Editing a nanobody against an archaeal Holliday junction resolvase

The target, a Holliday junction resolvase from the TACK group (possibly one domain of it): MNRQYARGRAYEYKALIKLREEGWLAQRSAASHSPIDIFAGKGAQTVLIQIKSGKARVKEADRQVLREWAQAFNAKAEIWHFQKRKAISVELVFP

The starting binder, a 117-residue nanobody: EVQLVESGGGLVQTGGSLRLSCTASGSISSFLGMGWYRQVPGTQYELVAGILRGGSTHYEDSVKGRFTISRDNAKNTLYLQMNSLKPEDTGMYYCAGKLRGEKPLSWGQGTQVTVSS

Here is the predicted structure of the unmutated complex.
């Protein structure tokens, strides 16, 4: 099992739990070539989330794809950064 | 205003198939994105599948490999092909789309899908 892949899955699970505790209906995206890891809804609000672990940088091309999907579904787009011994850092990508 | 009307729902056995259709009163090429939502018990909706104007698709993890979203611009129709249906897929399915500008999503009235054991 690829450890980096398994770690990314663990962070997605952690994000899903947090979202659900806050009242969101959160689901994982299955698109293999999409930067969207999670779709979440709460009432009329929708947020699209990319999960990043460690010091990996998010490419501008991935940010643009997130913006396109967010525009097309009337949603916010965020990147959630997970690092050891740090609180989750949330970056707003769209609007 | 562009209206969306769903059809193709019904009662089907586990393992069966259905194809949902969503016909628009105007050109579907005007939508930046379109998708199929289903209502989870309570008041929440979940996006089952989405498609962008450029053809990129998204699927909820539990339906990937079983459901296929597509569109036919000439017929102004969005489709959801649902194969290998499970009782957990039971629900009201809604077509929705986002037009350009500061407009909310356009929604249809829904079509019921019921999957029996």
């Amino acid at each position: 099992m690829n450890r980096q892949y398994a770690r990314g899955r663990a962070y997605e699970y952690k994000a899903l739990i947090k979202l659900r505790e806050e009242g969101w209906l959160a689901q994982r995206s299955a698109a293999s070539h999409s930067p969207i890891d999670i779709f979440a809804g709460k009432g009329a609000q929708t947020v699209l989330i990319q999960i990043k672990s460690g010091k990996a940088r998010v490419k501008e091309a991935d940010r643009q794809v997130l913006r396109e999907w967010a525009q097309a579904f009337n949603a916010k787009a965020e990147i959630w950064h997970f690092q050891k011994r740090k609180a989750i850092s949330v970056e707003l990508v769209f609007p | 205003e562009v209206q969306l009307v769903e059809s193709g729902g019904g009662l089907v056995q586990t393992g069966g198939s259905l194809r949902l259709s969503c016909t628009a009163s105007g050109s579907i090429s005007s939508f930046l994105g379109m998708g199929w939502y289903r209502q989870v018990p309570g008041t929440q909706y979940e996006l089952v599948a989405g498609i962008l104007r450029g053809g990129s698709t998204h699927y909820e993890d539990s339906v990937k490999g079983r459901f296929t979203i597509s569109r036919d611009n000439a017929k102004n129709t969005l489709y959801l092909q649902m194969n290998s249906l499970k009782p957990e897929d039971t629900g009201m399915y809604y077509c929705a789309g986002k037009l350009r500008g500061e407009k909310p999503l356009s929604w249809g009235q829904g079509t019921q899908v019921t999957v029996s054991s």

The site centres on the target's Trp69 and Phe73, both in a helix, and Phe39 on a strand, and extends to Leu25, Gln27, Arg28 and nearby loops. The nanobody meets it with its framework as well as its CDR loops. All structures and effects here come from computation, not from experiment. Numbering is sequential along each chain, with no antibody scheme applied. Each trial is compared with the template, meaning the best design so far.

Trial 1 is Lys98Asn in CDR3, where the lysine rests against the target's Ala72 and Asn74. If this edit is made, binding is likely to be better. The asparagine stays on Ala72, gives up Asn74 and forms a hydrogen bond to the backbone of the target's Gln71. Its short amide seems well placed to satisfy exposed backbone near the end of the helix. Lys98Asn joins the template.

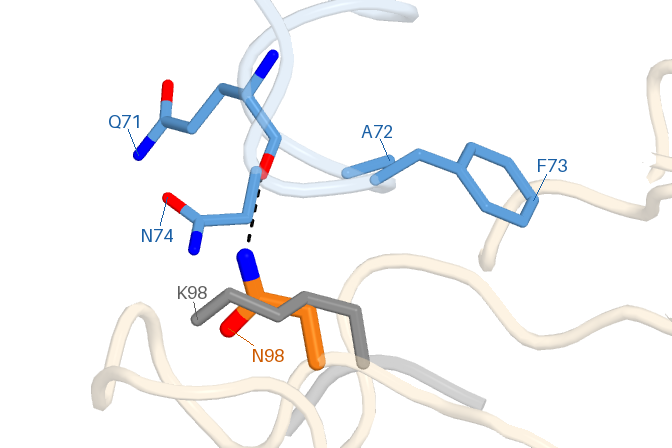
Lys98Asn beside the target's Gln71, Ala72, Phe73 and Asn74, with the old side chain in gray, the new one in orange and target residues in blue. The close-ups each come from a single predicted structure, whose polar contacts are dashed; some don't hold up in repeat predictions, and the text doesn't count them.

Trial 2 is Leu32Tyr in CDR1. In the template, this leucine lies against the target's Gln71 and Ala72. Once tyrosine is in place, the binder is predicted to hold the target more loosely. The ring touches the same residues, so the contacts do not explain the drop, though they show no return on the added bulk. Leu32 stays.

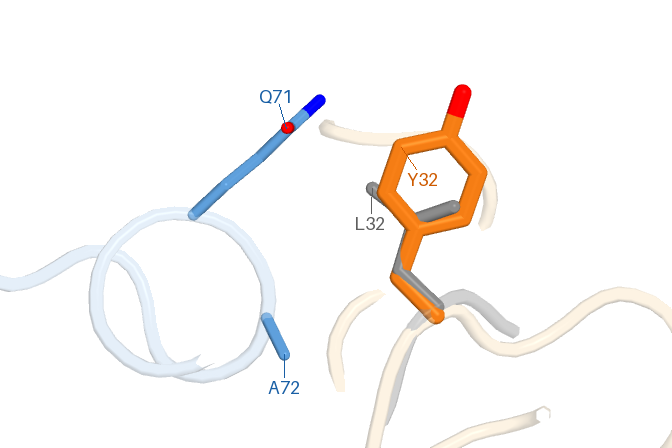
Leu32Tyr with the target's Gln71 and Ala72.

Trial 3 is Gly50Ser in CDR2, at a glycine that only grazes the target's Trp69 and Phe73. In silico, the edit should lower affinity sharply. The variant finds no reliable binding pose, so there are no new contacts to read. Glycine's lack of a side chain may be what lets these aromatic rings approach, and it is kept.

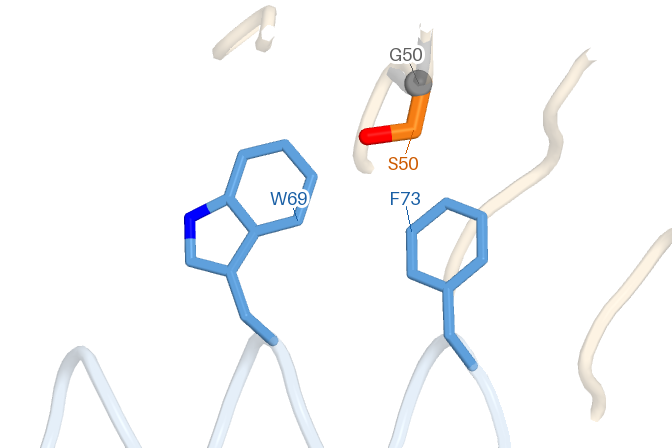
Gly50Ser laid onto the template's pose, with the target's Trp69 and Phe73.

Trial 4 is Gly35Ser in CDR1, where the glycine makes faint contact with the target's Phe73. If serine goes in here, binding is likely to be much poorer. Again the model cannot place the binder with confidence. A hydroxyl may crowd the phenyl ring or disturb the nanobody's own packing, and the template keeps Gly35.

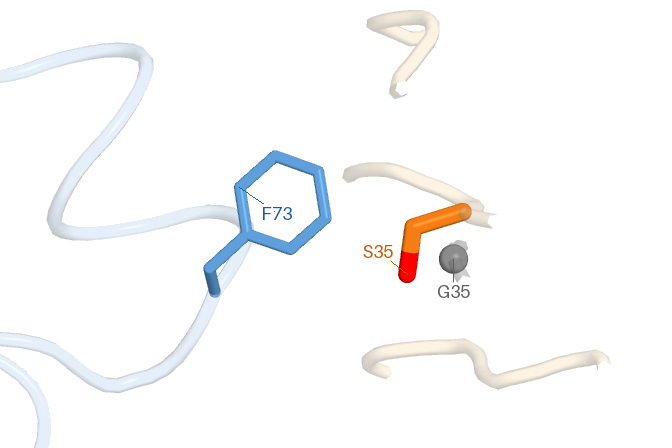
Gly35Ser with the target's Phe73.

Trial 5 is Leu105Tyr in CDR3. The leucine nestles against the target's Phe73 and Asn74. Once it becomes tyrosine, the binder is expected to bind more loosely. The ring only skims the target's Ala72 and Phe73, and the binder's Glu46 loses its contact with the target's Leu25. A large, flat side chain probably fits this spot less closely than leucine, so the edit is dropped.

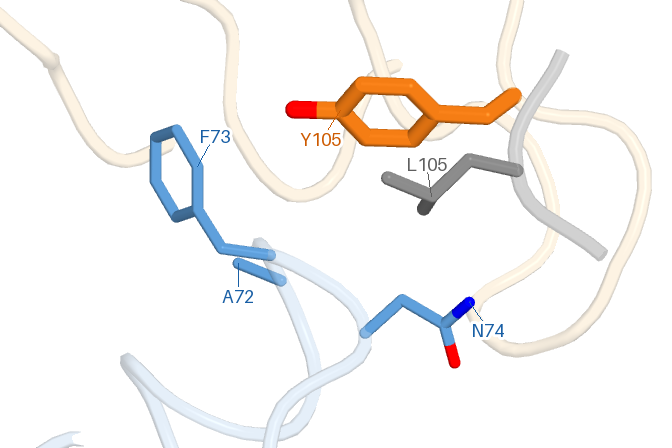
Leu105Tyr with the target's Ala72, Phe73 and Asn74.

Trial 6, Leu105Arg, replaces the same leucine beside the target's Phe73 and Asn74. In silico, this should lower affinity. The arginine makes no lasting contact with the target, and the binder's Lys64 loses its hydrogen bond to the backbone of the target's Ala30. The charged side chain presumably prefers solvent, leaving leucine's nonpolar contact unreplaced. The template is unchanged.

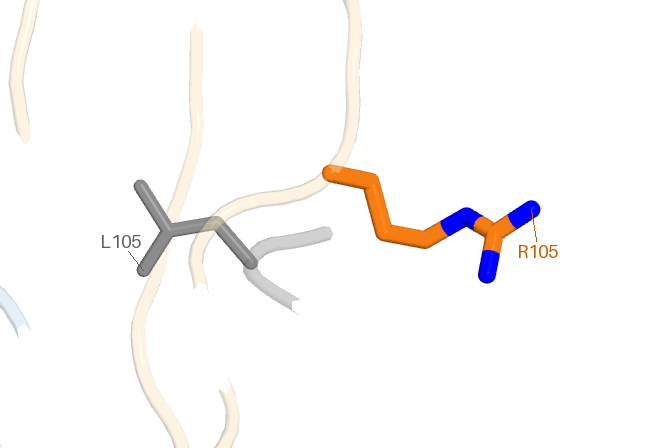
Leu105Arg with the old binder laid onto the new pose and no target residue close enough to be drawn.

Trial 7 is Leu105Ile, again at the leucine touching the target's Phe73 and Asn74. If this swap is made, binding is likely to be poorer. Isoleucine loses Phe73 and only brushes Asn74. It is about as hydrophobic as leucine but branches closer to the backbone, so the position seems to need leucine's shape as well as its nonpolar character. Leu105 remains.

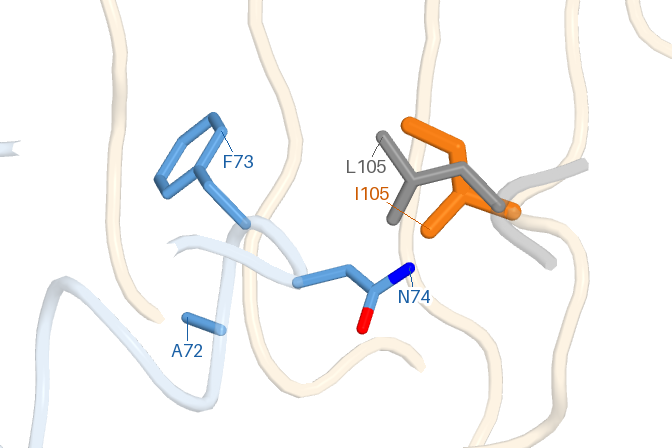
Leu105Ile with the target's Ala72, Phe73 and Asn74.

Trial 8 is Leu52Arg in CDR2, where the leucine sits on the target's Glu68 and Trp69. Once arginine is introduced, the binder is predicted to bind far more loosely. No dependable pose emerges. Although Glu68 might look like a salt-bridge partner, compact nonpolar packing against the tryptophan probably matters more. The leucine is kept.

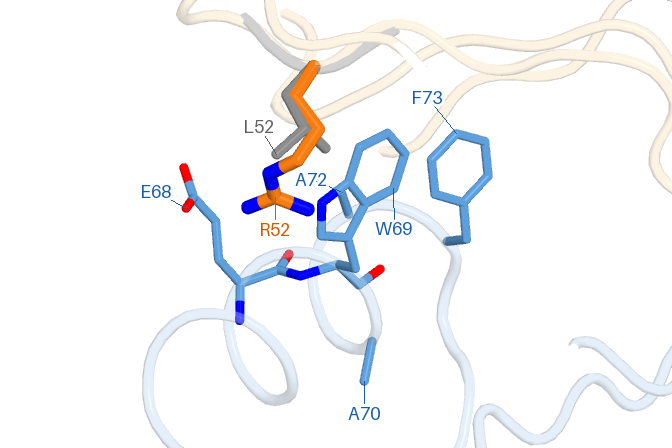
Leu52Arg laid onto the template's pose, with the target's Glu68, Trp69, Ala70, Ala72 and Phe73.

Trial 9 is Pro104Ser in CDR3, at a proline in marginal contact with the target's Asn74. In silico, the edit should raise affinity. Serine's own contact is just as faint, but the backbone of the neighbouring Lys103 now forms a hydrogen bond with Asn74. Further away, the binder's Gln44 gains contact with the target's Gly41, while its Lys64 loses the hydrogen bond to the target's Ala30. Removing proline's rigid ring may let the loop settle closer to the target. The template now carries Lys98Asn/Pro104Ser.

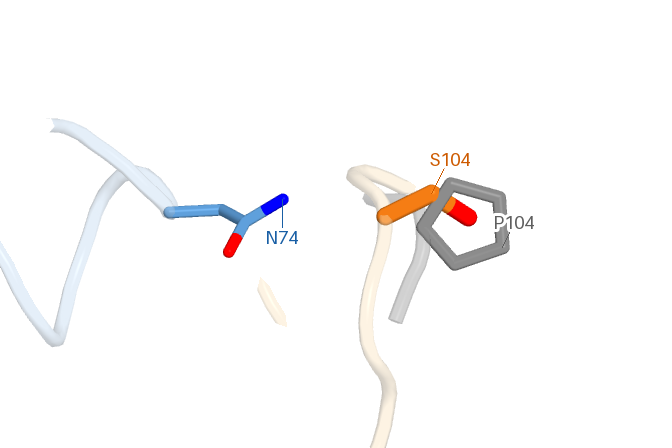
Pro104Ser with the target's Asn74.

Trial 10 is Gly50Asp, returning to the glycine that lightly touches the target's Trp69 and Phe73. If aspartate is placed here, binding is likely to be much poorer. As with serine, the variant has no trustworthy pose. Together the two suggest too little room for a polar side chain, and burying a charge against aromatic rings would add a further cost. Gly50 stays.

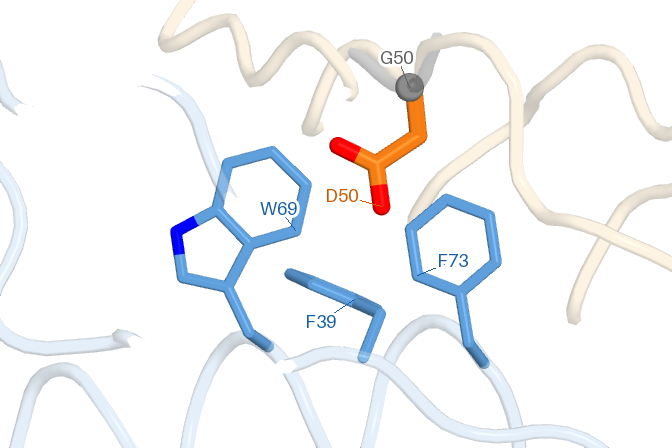
Gly50Asp laid onto the template's pose, with the target's Phe39, Trp69 and Phe73.

Trial 11 is Asn98Ser. The asparagine forms a hydrogen bond to the backbone of the target's Gln71 and touches Ala72. Once serine takes its place, the binder is expected to bind far more loosely. Ala72 is still contacted, but the bond to Gln71 is gone, and the return of the bond from the binder's Lys64 to the target's Ala30 does not compensate. Serine is probably too short to reach Gln71, and it lacks the Asn74 contact that the original lysine had. Asn98 is retained.

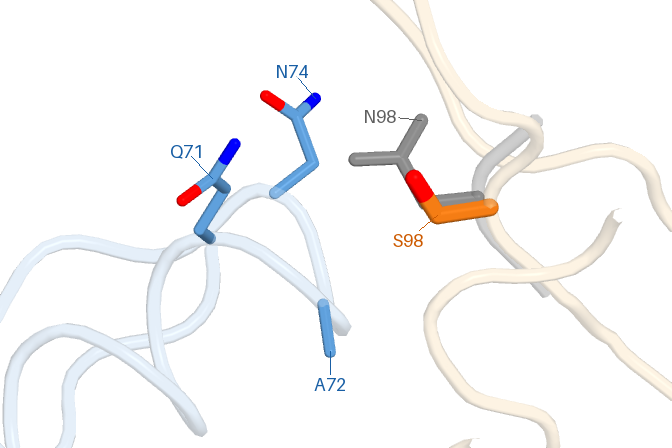
Asn98Ser with the target's Gln71, Ala72 and Asn74.

Trial 12 is Ser56Tyr in CDR2, where the serine just reaches the target's Trp69. In silico, this should lower affinity. The tyrosine makes no more than glancing contact with the tryptophan, so the larger ring adds no real packing. The contacts leave the loss itself unexplained, and Ser56 stays.

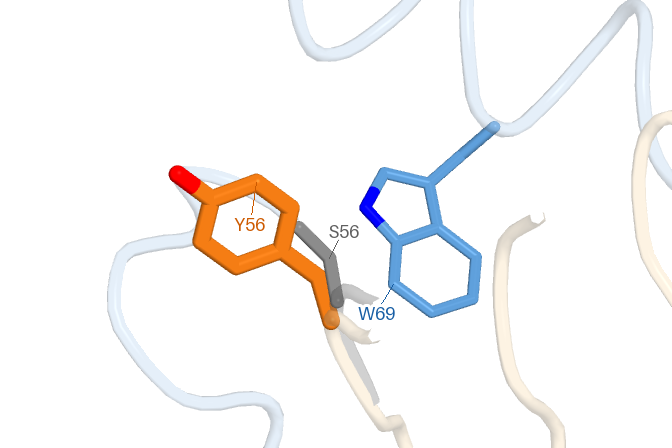
Ser56Tyr with the target's Trp69.

Trial 13 is Ile51Phe in CDR2. The isoleucine has only slight contact with the target's Trp69 and Phe73. If the edit is made, binding is likely to be poorer. Phenylalanine touches both just as lightly. This position usually points into a nanobody's core, so a bulkier residue might distort the strand carrying Gly50 and Leu52. The edit is set aside.

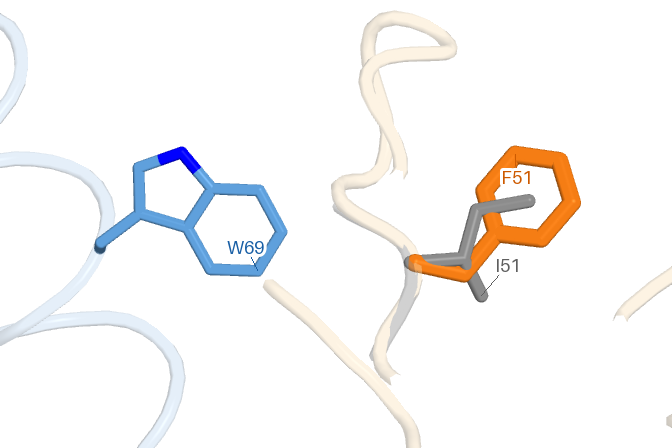
Ile51Phe with the target's Trp69.

Trial 14 is Ile51Tyr, at the same isoleucine on the fringe of the target's Trp69 and Phe73. Once tyrosine is there, the binder is predicted to bind much more loosely. Local contact remains faint, while the binder's Gln44 loses both its contact with the target's Gly41 and a hydrogen bond to the backbone of Gly43. A hydroxyl on an already oversized ring may be harder still to accommodate, shifting the whole binder. Ile51 is kept.

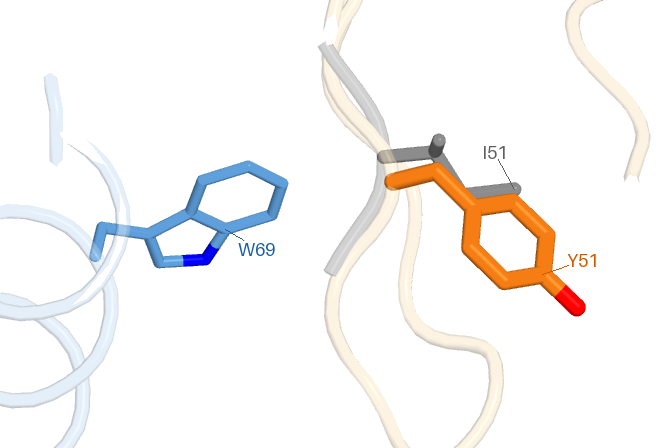
Ile51Tyr with the target's Trp69.

Trial 15 is Lys103Pro in CDR3, where the lysine's backbone forms a hydrogen bond with the target's Asn74. In silico, the edit should leave affinity about the same. Proline preserves the bond, and since it has no backbone NH, the carbonyl oxygen is presumably the partner. With no clear gain, the template keeps Lys103.

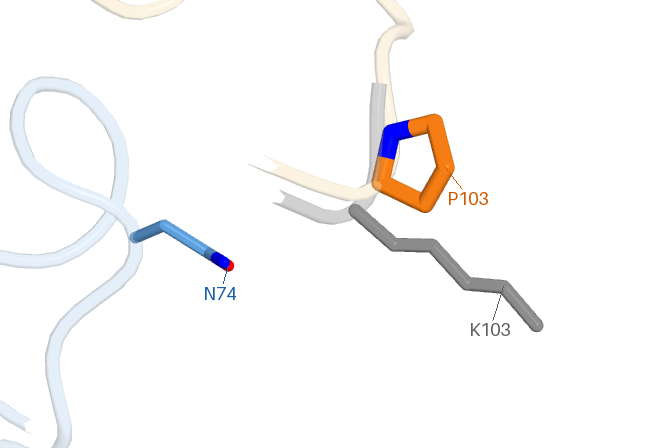
Lys103Pro with the target's Asn74.

Trial 16 is His58Leu in CDR2. The histidine forms a hydrogen bond with the target's Ser29 and lies against Ser29, Phe39 and Trp69. If leucine replaces it, binding is likely to be better. Leucine gives up Ser29, keeps Phe39 and Trp69 and reaches the target's Ile36, while the binder's Glu60 also comes into contact with Phe39. These three target residues form a hydrophobic patch, where nonpolar packing appears to be worth more than the lost hydrogen bond. His58Leu enters the template.

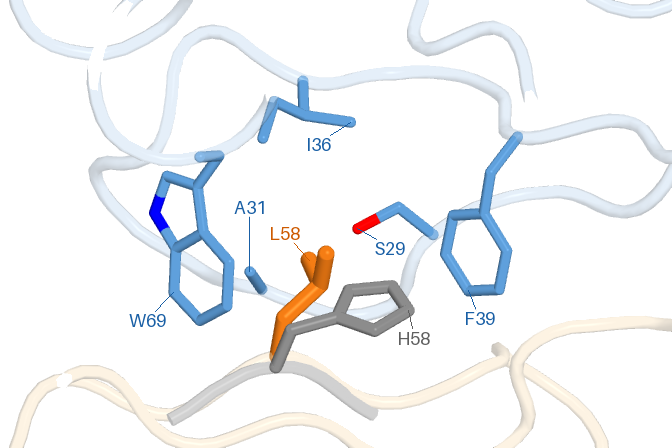
His58Leu with the target's Ser29, Ala31, Ile36, Phe39 and Trp69.

Trial 17 is Lys103Asn, at the lysine whose backbone bonds to the target's Asn74. Once asparagine is substituted, the binder is expected to bind much as before. The backbone hydrogen bond persists, as it does with proline, which suggests that the side chain matters little here. The template is left as it is.

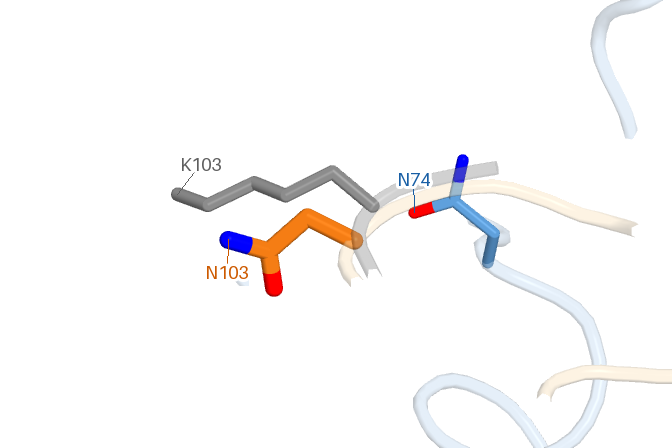
Lys103Asn with the target's Asn74.

The best design overall is His58Leu/Lys98Asn/Pro104Ser. It is predicted to bind far better than the starting nanobody, and its interface is modelled with confidence.

Its sequence: EVQLVESGGGLVQTGGSLRLSCTASGSISSFLGMGWYRQVPGTQYELVAGILRGGSTLYEDSVKGRFTISRDNAKNTLYLQMNSLKPEDTGMYYCAGNLRGEKSLSWGQGTQVTVSS

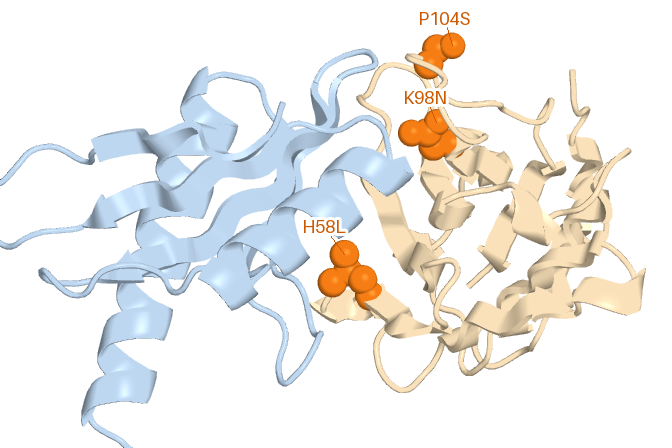
The whole final complex, with the target in pale blue, the binder in pale orange and the side chains that differ from the start as orange spheres.

The predictions favor a binder that covers the target's Ile36, Phe39, Trp69 and Phe73 with close-fitting nonpolar side chains. Leucine is preferred at binder positions 52, 58 and 105, and at 32 beside the target's Gln71 and Ala72. Glycines at 35 and 50 appear to leave room for the target's rings. In CDR3, the predictions favor asparagine at 98 to bond with the target's Gln71 backbone, and serine over proline at 104, apparently so that the backbone at 103 can reach the target's Asn74. Lysine, proline and asparagine serve about equally at 103.

Other modelled contacts go untested by any edit. The binder's Tyr37 touches the target's Phe73, and its Leu47 touches both Phe39 and Phe73. The binder's Asp61 forms a salt bridge and a backbone hydrogen bond with the target's Arg28, its Tyr59 pairs backbones with the target's Ala30, and its Gln44 bonds to the backbone of the target's Gly23 and Gly43.

The predictions argue against the aromatic rings tried at binder positions 32, 51, 56 and 105, against arginine at 52 or 105, and against even the modest change to isoleucine at 105. The largest computed losses come from serine at 35 or 98, serine or aspartate at 50, tyrosine at 51 and arginine at 52.